# Swap by swap: a minibinder for methylmalonyl-CoA mutase subunit beta

The target is methylmalonyl-CoA mutase subunit beta.

Target sequence: MRMMEKVIRVLMSKPGADGHWRGAVTVASALRDAGMEVIFGGFQSIPEIVETAIQEDVDVIGISIHSMAHMAYAKELMELLEEKGAKDDFLVLFGGIIPDEDVPKLMELGVAGVYGPGTHTADIVRDIKEKLSEKRAE

Starting binder: SFYEEYKVEVEGLLILPAYTSRGKLVLGLKNPDSEKPVYVLPSFFKMLNIEVLEKLLKSLSKFKKVSDQPERAQKYMDSVQKTIDEKKAALAQ

Every structure and binding outcome here is computed, not measured.

## The target's strands and nearby loops

Q: Round 1 tries T20D. Is it predicted to bind better or worse than the template, meaning the best design so far?

A: Better, and it becomes the template. T20, on the binder's second strand, only grazes target E37. D20 sits near the like-charged target E56, hardly an obvious advantage, but binder R22 gains a salt bridge to E56, which may explain the improvement.

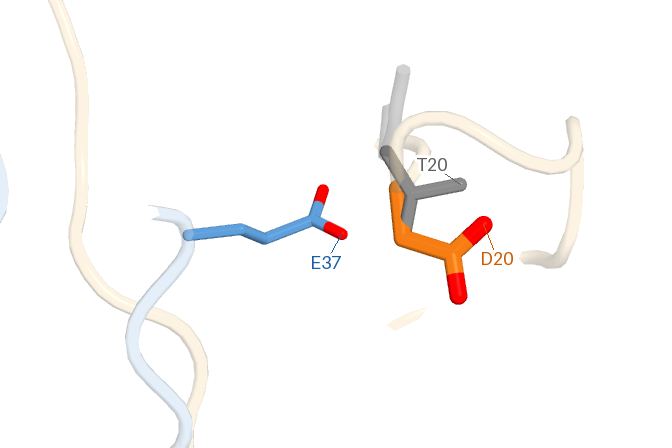
T20D beside target E37, with the old side chain gray, the new one orange and target residues blue. In every panel, a dashed line is a polar contact in that particular model; only those that persist from model to model count as bonds in the text.

Q: In round 2, is V40Y a poorer binder than the template?

A: Yes, it is predicted to be poorer. Both side chains rest against target F40 from the binder's fourth strand, but with tyrosine, binder L13 loses target R22 and binder M47 loses target F40. The larger ring may crowd a spot that suits valine.

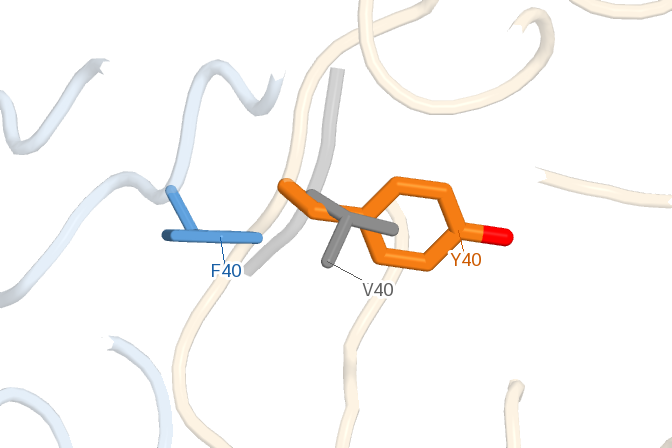
V40Y beside target F40.

Q: Will round 3's R22F+M47E let the binder engage the target more strongly?

A: Yes, far more strongly in the prediction, and both swaps carry forward. M47, in the binder's first helix, lay against target K14, W21, F40, G42 and F43. Glutamate keeps the W21 contact, forms a salt bridge with K14 and hydrogen-bonds to the F43 backbone. In a binder loop, F22 sheds both a repulsion from target R9 and the bridge to target E56. Either swap could contribute.

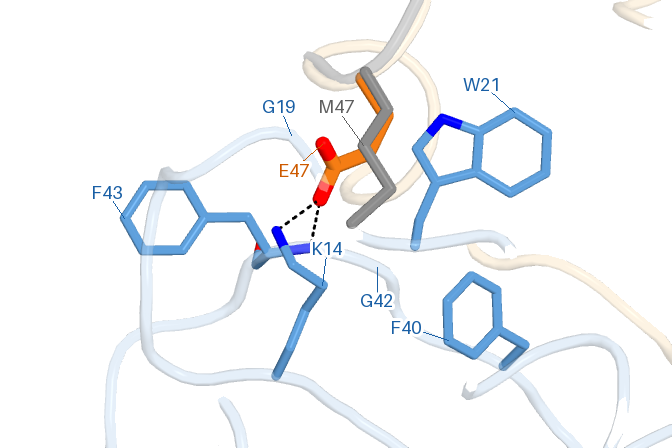
M47E among target K14, W21, F40, G42 and F43.

Q: Does K24Q+K36E+L41E, in round 4, compromise binding?

A: Yes, predicted binding falls sharply. In a binder loop, E36 turns a repulsion from target R32 into a salt bridge. However, Q24 on the third strand loses lysine's bridge to target E56, and loop residue E41 brings a negative charge near that same glutamate. Placing an acid where leucine covered target I39 and T52 is plausibly costly, though the swaps are not separated.

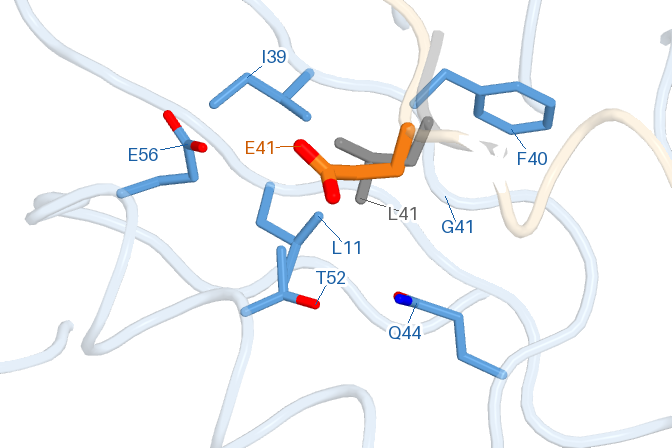
L41E with target residues including I39, F40, T52 and E56.

## The target helix from W21 to R32

Q: Is round 5's L13Y+F22R+N31E likely to harm binding?

A: No, it is likely beneficial, and this becomes the template. On the binder's second strand, Y13 keeps leucine's contacts with target W21 and R22 and also reaches V25. Loop residue N31 hardly met target S29, whereas E31 hydrogen-bonds to it and pairs with target R32. Binder R22 returns with its bridge to target E56 and repulsion from target R9. No one swap can take the credit.

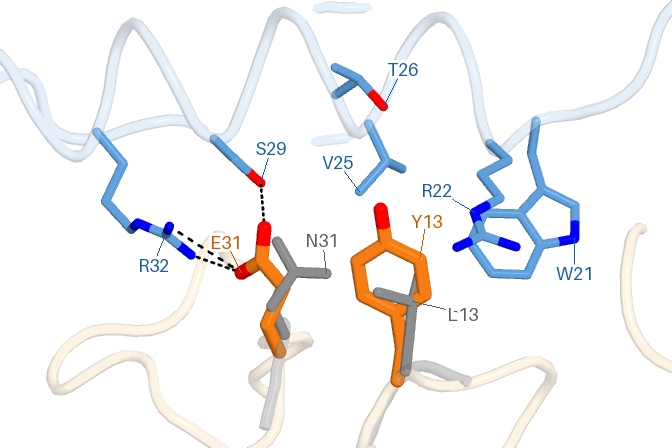
L13Y and N31E along target W21, R22, V25, T26, S29 and R32.

Q: Suppose I am considering ordering round 6's Y13L+V38A. Should it bind better or worse?

A: Worse; predicted binding drops. Leucine gives up target V25, while alanine on the binder's fourth strand loses valine's contacts with target A28 and R32, touching only target V38 and F40. Both swaps appear to thin the packing against the helix.

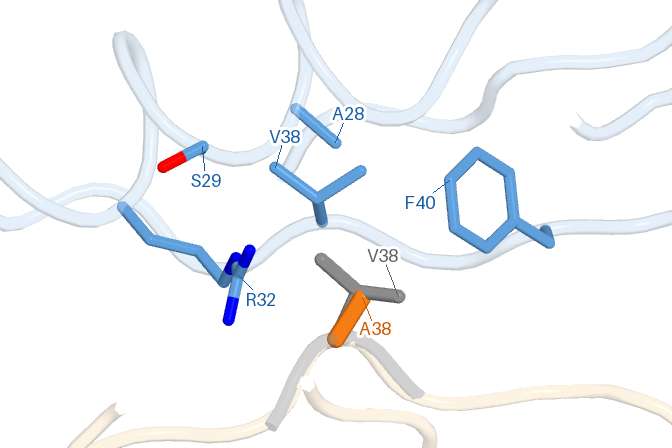
V38A near target A28, S29, R32, V38 and F40.

Q: Does Y13I alone make a poorer binder in round 7?

A: Yes, a poorer one by prediction. Isoleucine still meets target W21 and R22, but neither it nor binder L29 touches target V25. This suggests that tyrosine's reach matters beyond simple hydrophobicity.

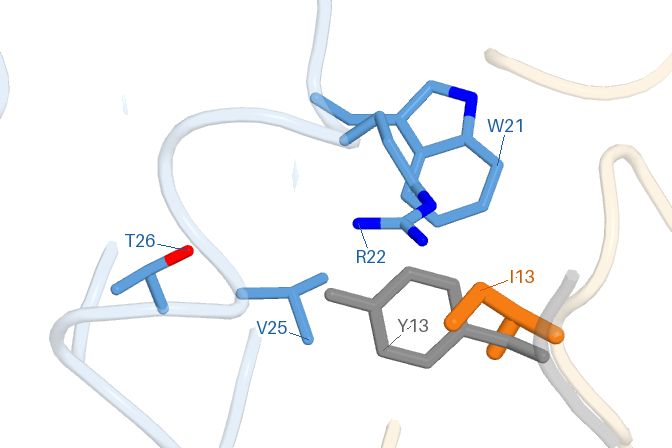
Y13I facing target W21, R22, V25 and T26.

## The paired strands and flanking loops

Q: Will K36E+L41F give a stronger grip in round 8?

A: No, the modelled grip is about the same, so the template stays. Binder E36 contacts target R32 much as lysine did. F41 keeps the backbone pairing with target F40 and exchanges target I39 and G41 for Q55 and E56, apparently an even trade.

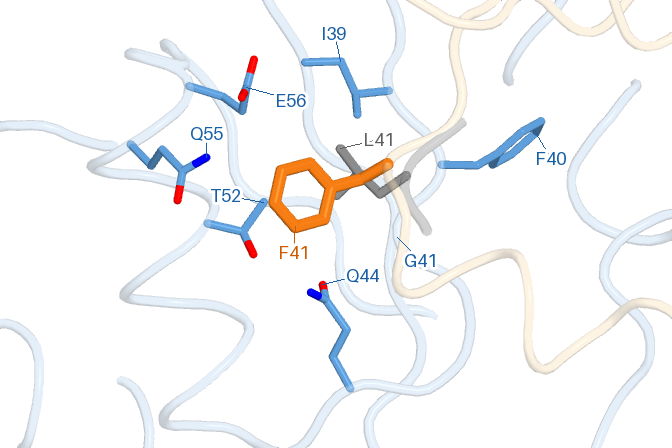
L41F with target residues including I39, F40, T52, Q55 and E56.

Q: Does round 9's Y39I+E47M+R72Q compromise binding?

A: No, it is predicted to match the template, which stays. On the binder's fourth strand, I39 keeps the backbone pairing but loses tyrosine's hydrogen bond to target E37. M47 forfeits the bridge to target K14, and position 72, in the binder's third helix, has no lasting contact either way. A tie can conceal opposing effects.

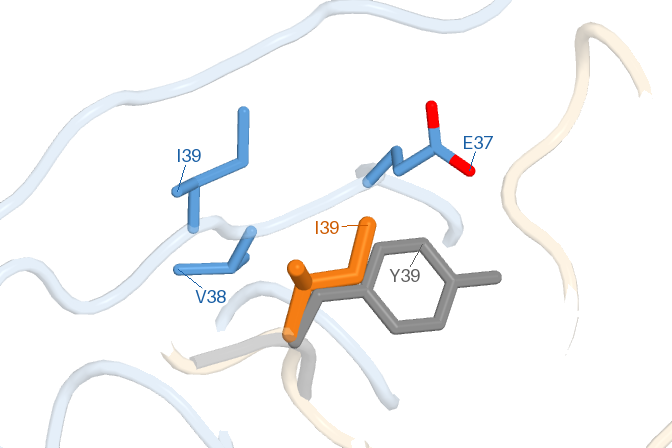
Y39I alongside target E37, V38 and I39.

Q: Is S34A+L91A likely to be harmful in round 10?

A: No, likely neutral, and it is not kept. Binder loop residue 34 loses its hydrogen bond to target R32, which seems dispensable, perhaps because other binder residues also hold that arginine. Position 91, in the third helix, makes no stable contact before or after.

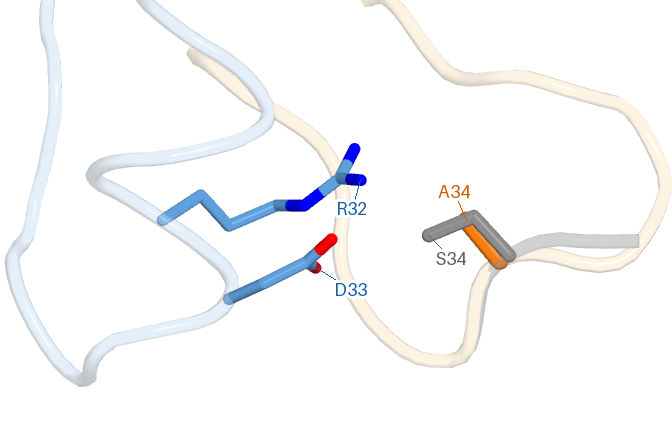
S34A near target R32 and D33.

Q: If I order S21W from round 11, should I expect better or worse binding?

A: Neither; expect about the same, and the template stands. This binder loop serine hydrogen-bonds to target E37, whereas tryptophan lies across target R9, E37 and I39. The added surface may just repay the lost polar contacts.

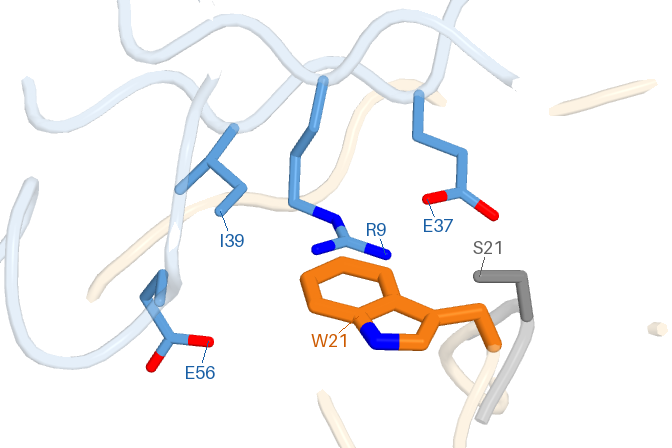
S21W with target R9, E37, I39 and E56.

## The target's G41 loop and helical face

Q: Is round 12's Y13I+V38R+S43H a poorer binder?

A: Yes, far poorer in the prediction. No reliable bound arrangement emerges, so the new contacts cannot be read. In the template, binder V38 nestles against target A28, R32 and V38, where arginine would plausibly be too big and wrongly charged. The variant also replaces Y13 and the first helix's S43, which bonds to target G41, so blame cannot be assigned.

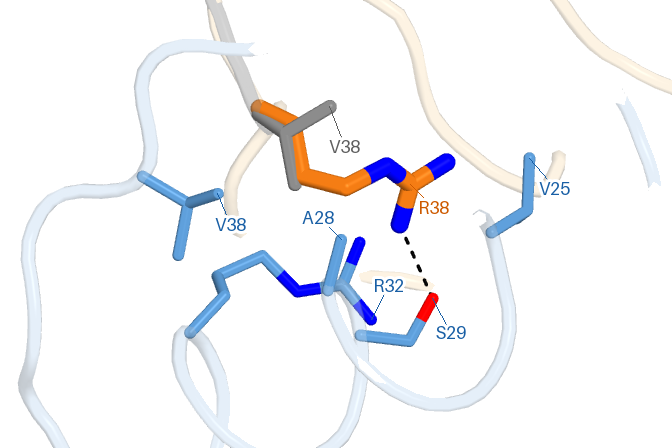
V38R with target V25, A28, S29, R32 and V38.

Q: Will S43Q engage the target more strongly in round 13?

A: No, less strongly, as modelled. Glutamine still touches target Q44 but loses serine's hydrogen bond to the target G41 backbone. Binder F44 and K46 also lose their bonds to target G41 and F43, respectively. A small side chain probably lets the binder helix sit close to this loop.

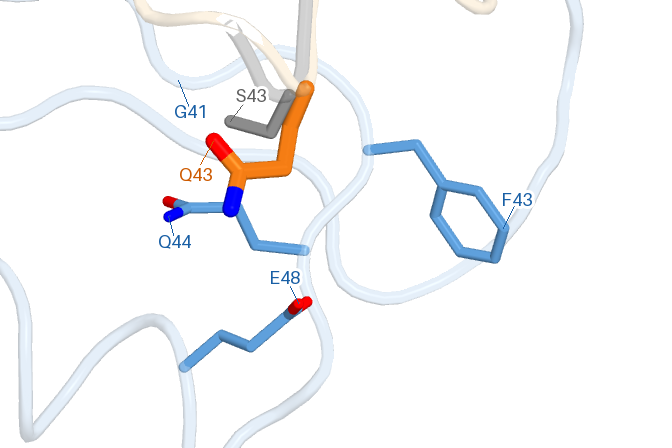
S43Q near target G41, F43, Q44 and E48.

Q: Does L41F by itself compromise binding in round 14?

A: No, computed binding matches the template, and leucine stays. The ring again trades target I39 and G41 for Q55 and E56 while the backbone pairing holds. Since round 8 also ties, K36E appears to matter little, which points to K24Q or L41E as the trouble in round 4.

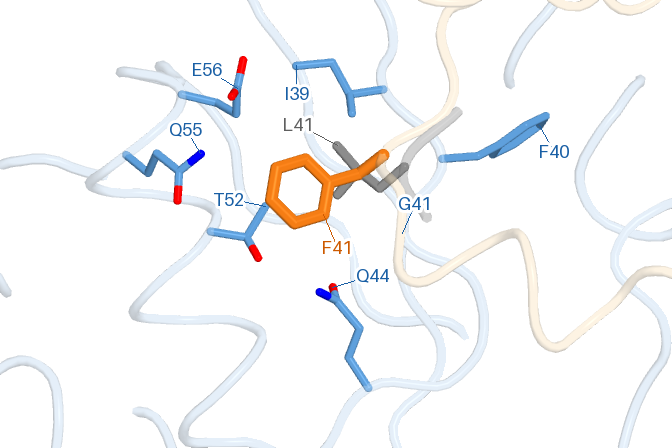
L41F among target I39, F40, G41, T52, Q55 and E56.

Q: Is round 15's E31W likely to hurt binding?

A: Yes, likely very harmful. Tryptophan only brushes target S29, giving up glutamate's hydrogen bond there and its salt bridge to target R32. Binder K24 also loses its bridge to target E56. Bulk seems a poor substitute for a well-placed negative charge.

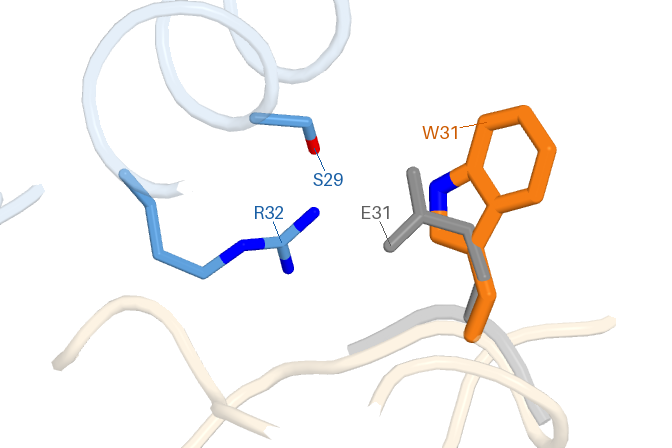
E31W beside target S29 and R32.

Q: Before I order round 16's Y13Q, is it expected to bind better or worse?

A: Worse; expected binding drops. Glutamine touches target W21 but lets go of R22 and V25. Like isoleucine, it covers less of the target helix than the aromatic ring does, a likely reason for both results.

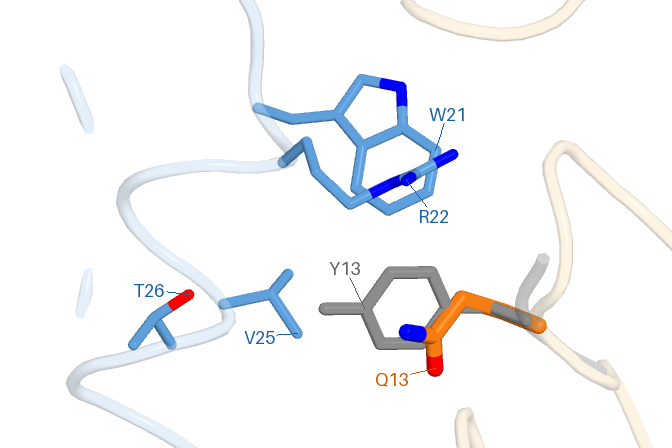
Y13Q facing target W21, R22, V25 and T26.

Q: Is S43L, in round 17, a poorer binder than the template?

A: Yes, it is predicted to be far poorer. Leucine keeps contact with target Q44, but the same hydrogen bonds to target G41 and F43 vanish as with glutamine. Both replacements are larger than serine, and leucine may fare worse because it also sets a nonpolar group against polar backbone.

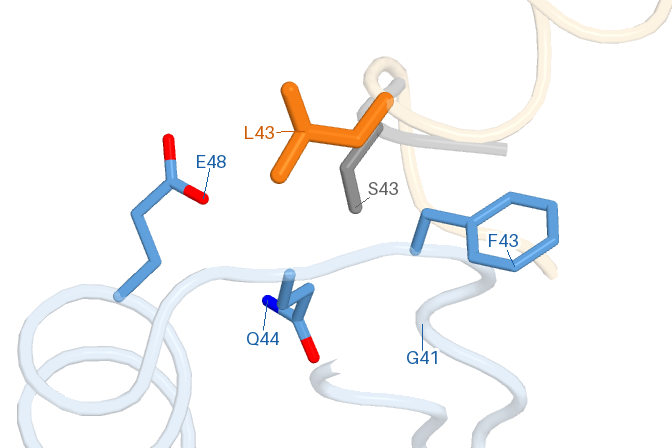
S43L near target G41, F43, Q44 and E48.

## The target strand from E37 to F40

Q: Will Y39I alone let the binder hold on more strongly in round 18?

A: Yes, more strongly by prediction, and it becomes the template. Isoleucine keeps the packing on target E37 and I39 and the backbone bonds to target V38 and F40, while losing the hydrogen bond to E37. These contacts do not explain the gain, though isoleucine's preference for strands might. In round 9, E47M or R72Q presumably cancels this benefit, with E47M the likelier because it lies at the interface.

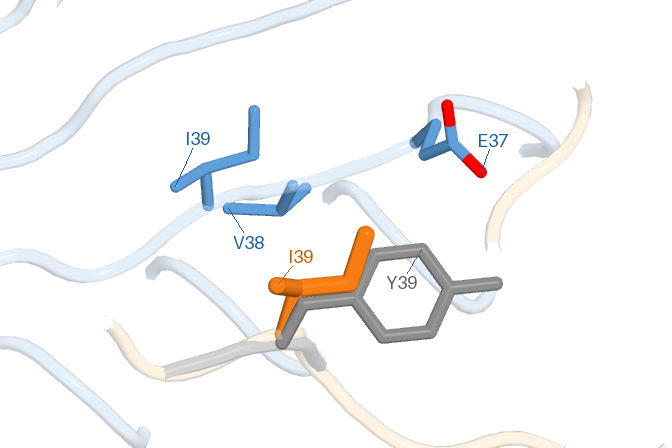
Y39I against target E37, V38 and I39.

## What this target wants

The best design overall comes from round 18. It carries L13Y+T20D+N31E+Y39I+M47E and is predicted to bind far better than the start, with a confidently modelled interface.

Final binder: SFYEEYKVEVEGYLILPAYDSRGKLVLGLKEPDSEKPVIVLPSFFKELNIEVLEKLLKSLSKFKKVSDQPERAQKYMDSVQKTIDEKKAALAQ

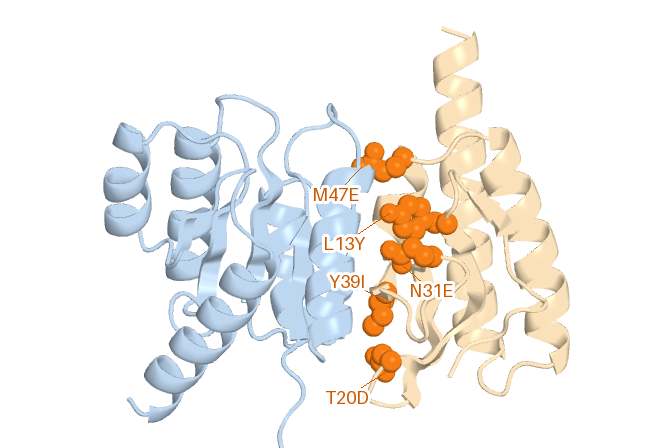
The whole final complex, with the target pale blue, the binder pale orange and side chains that differ from the start as orange spheres.

The predictions favor a binder whose positions 39 and 41 pair backbone to backbone with target V38 and F40, supported by compact hydrophobic side chains: valine at binder positions 38 and 40, isoleucine at 39, and leucine or phenylalanine at 41. Against the target helix they favor tyrosine at binder position 13, spanning target W21, R22 and V25. Binder L29 and F44 also cover target W21, although neither is varied.

Around that core, the predictions favor glutamate at binder position 31 for target R32, and probably at 47 for target K14. Aspartate is preferred to threonine at binder position 20, and a small serine at 43 supplies a hydrogen bond to the target G41 backbone.

On the binder, they disfavor larger residues at 43, tyrosine at 40, tryptophan at 31, and isoleucine or glutamine at 13. Alanine or arginine at 38 and glutamate at 41 also look risky, though these appear only alongside other swaps.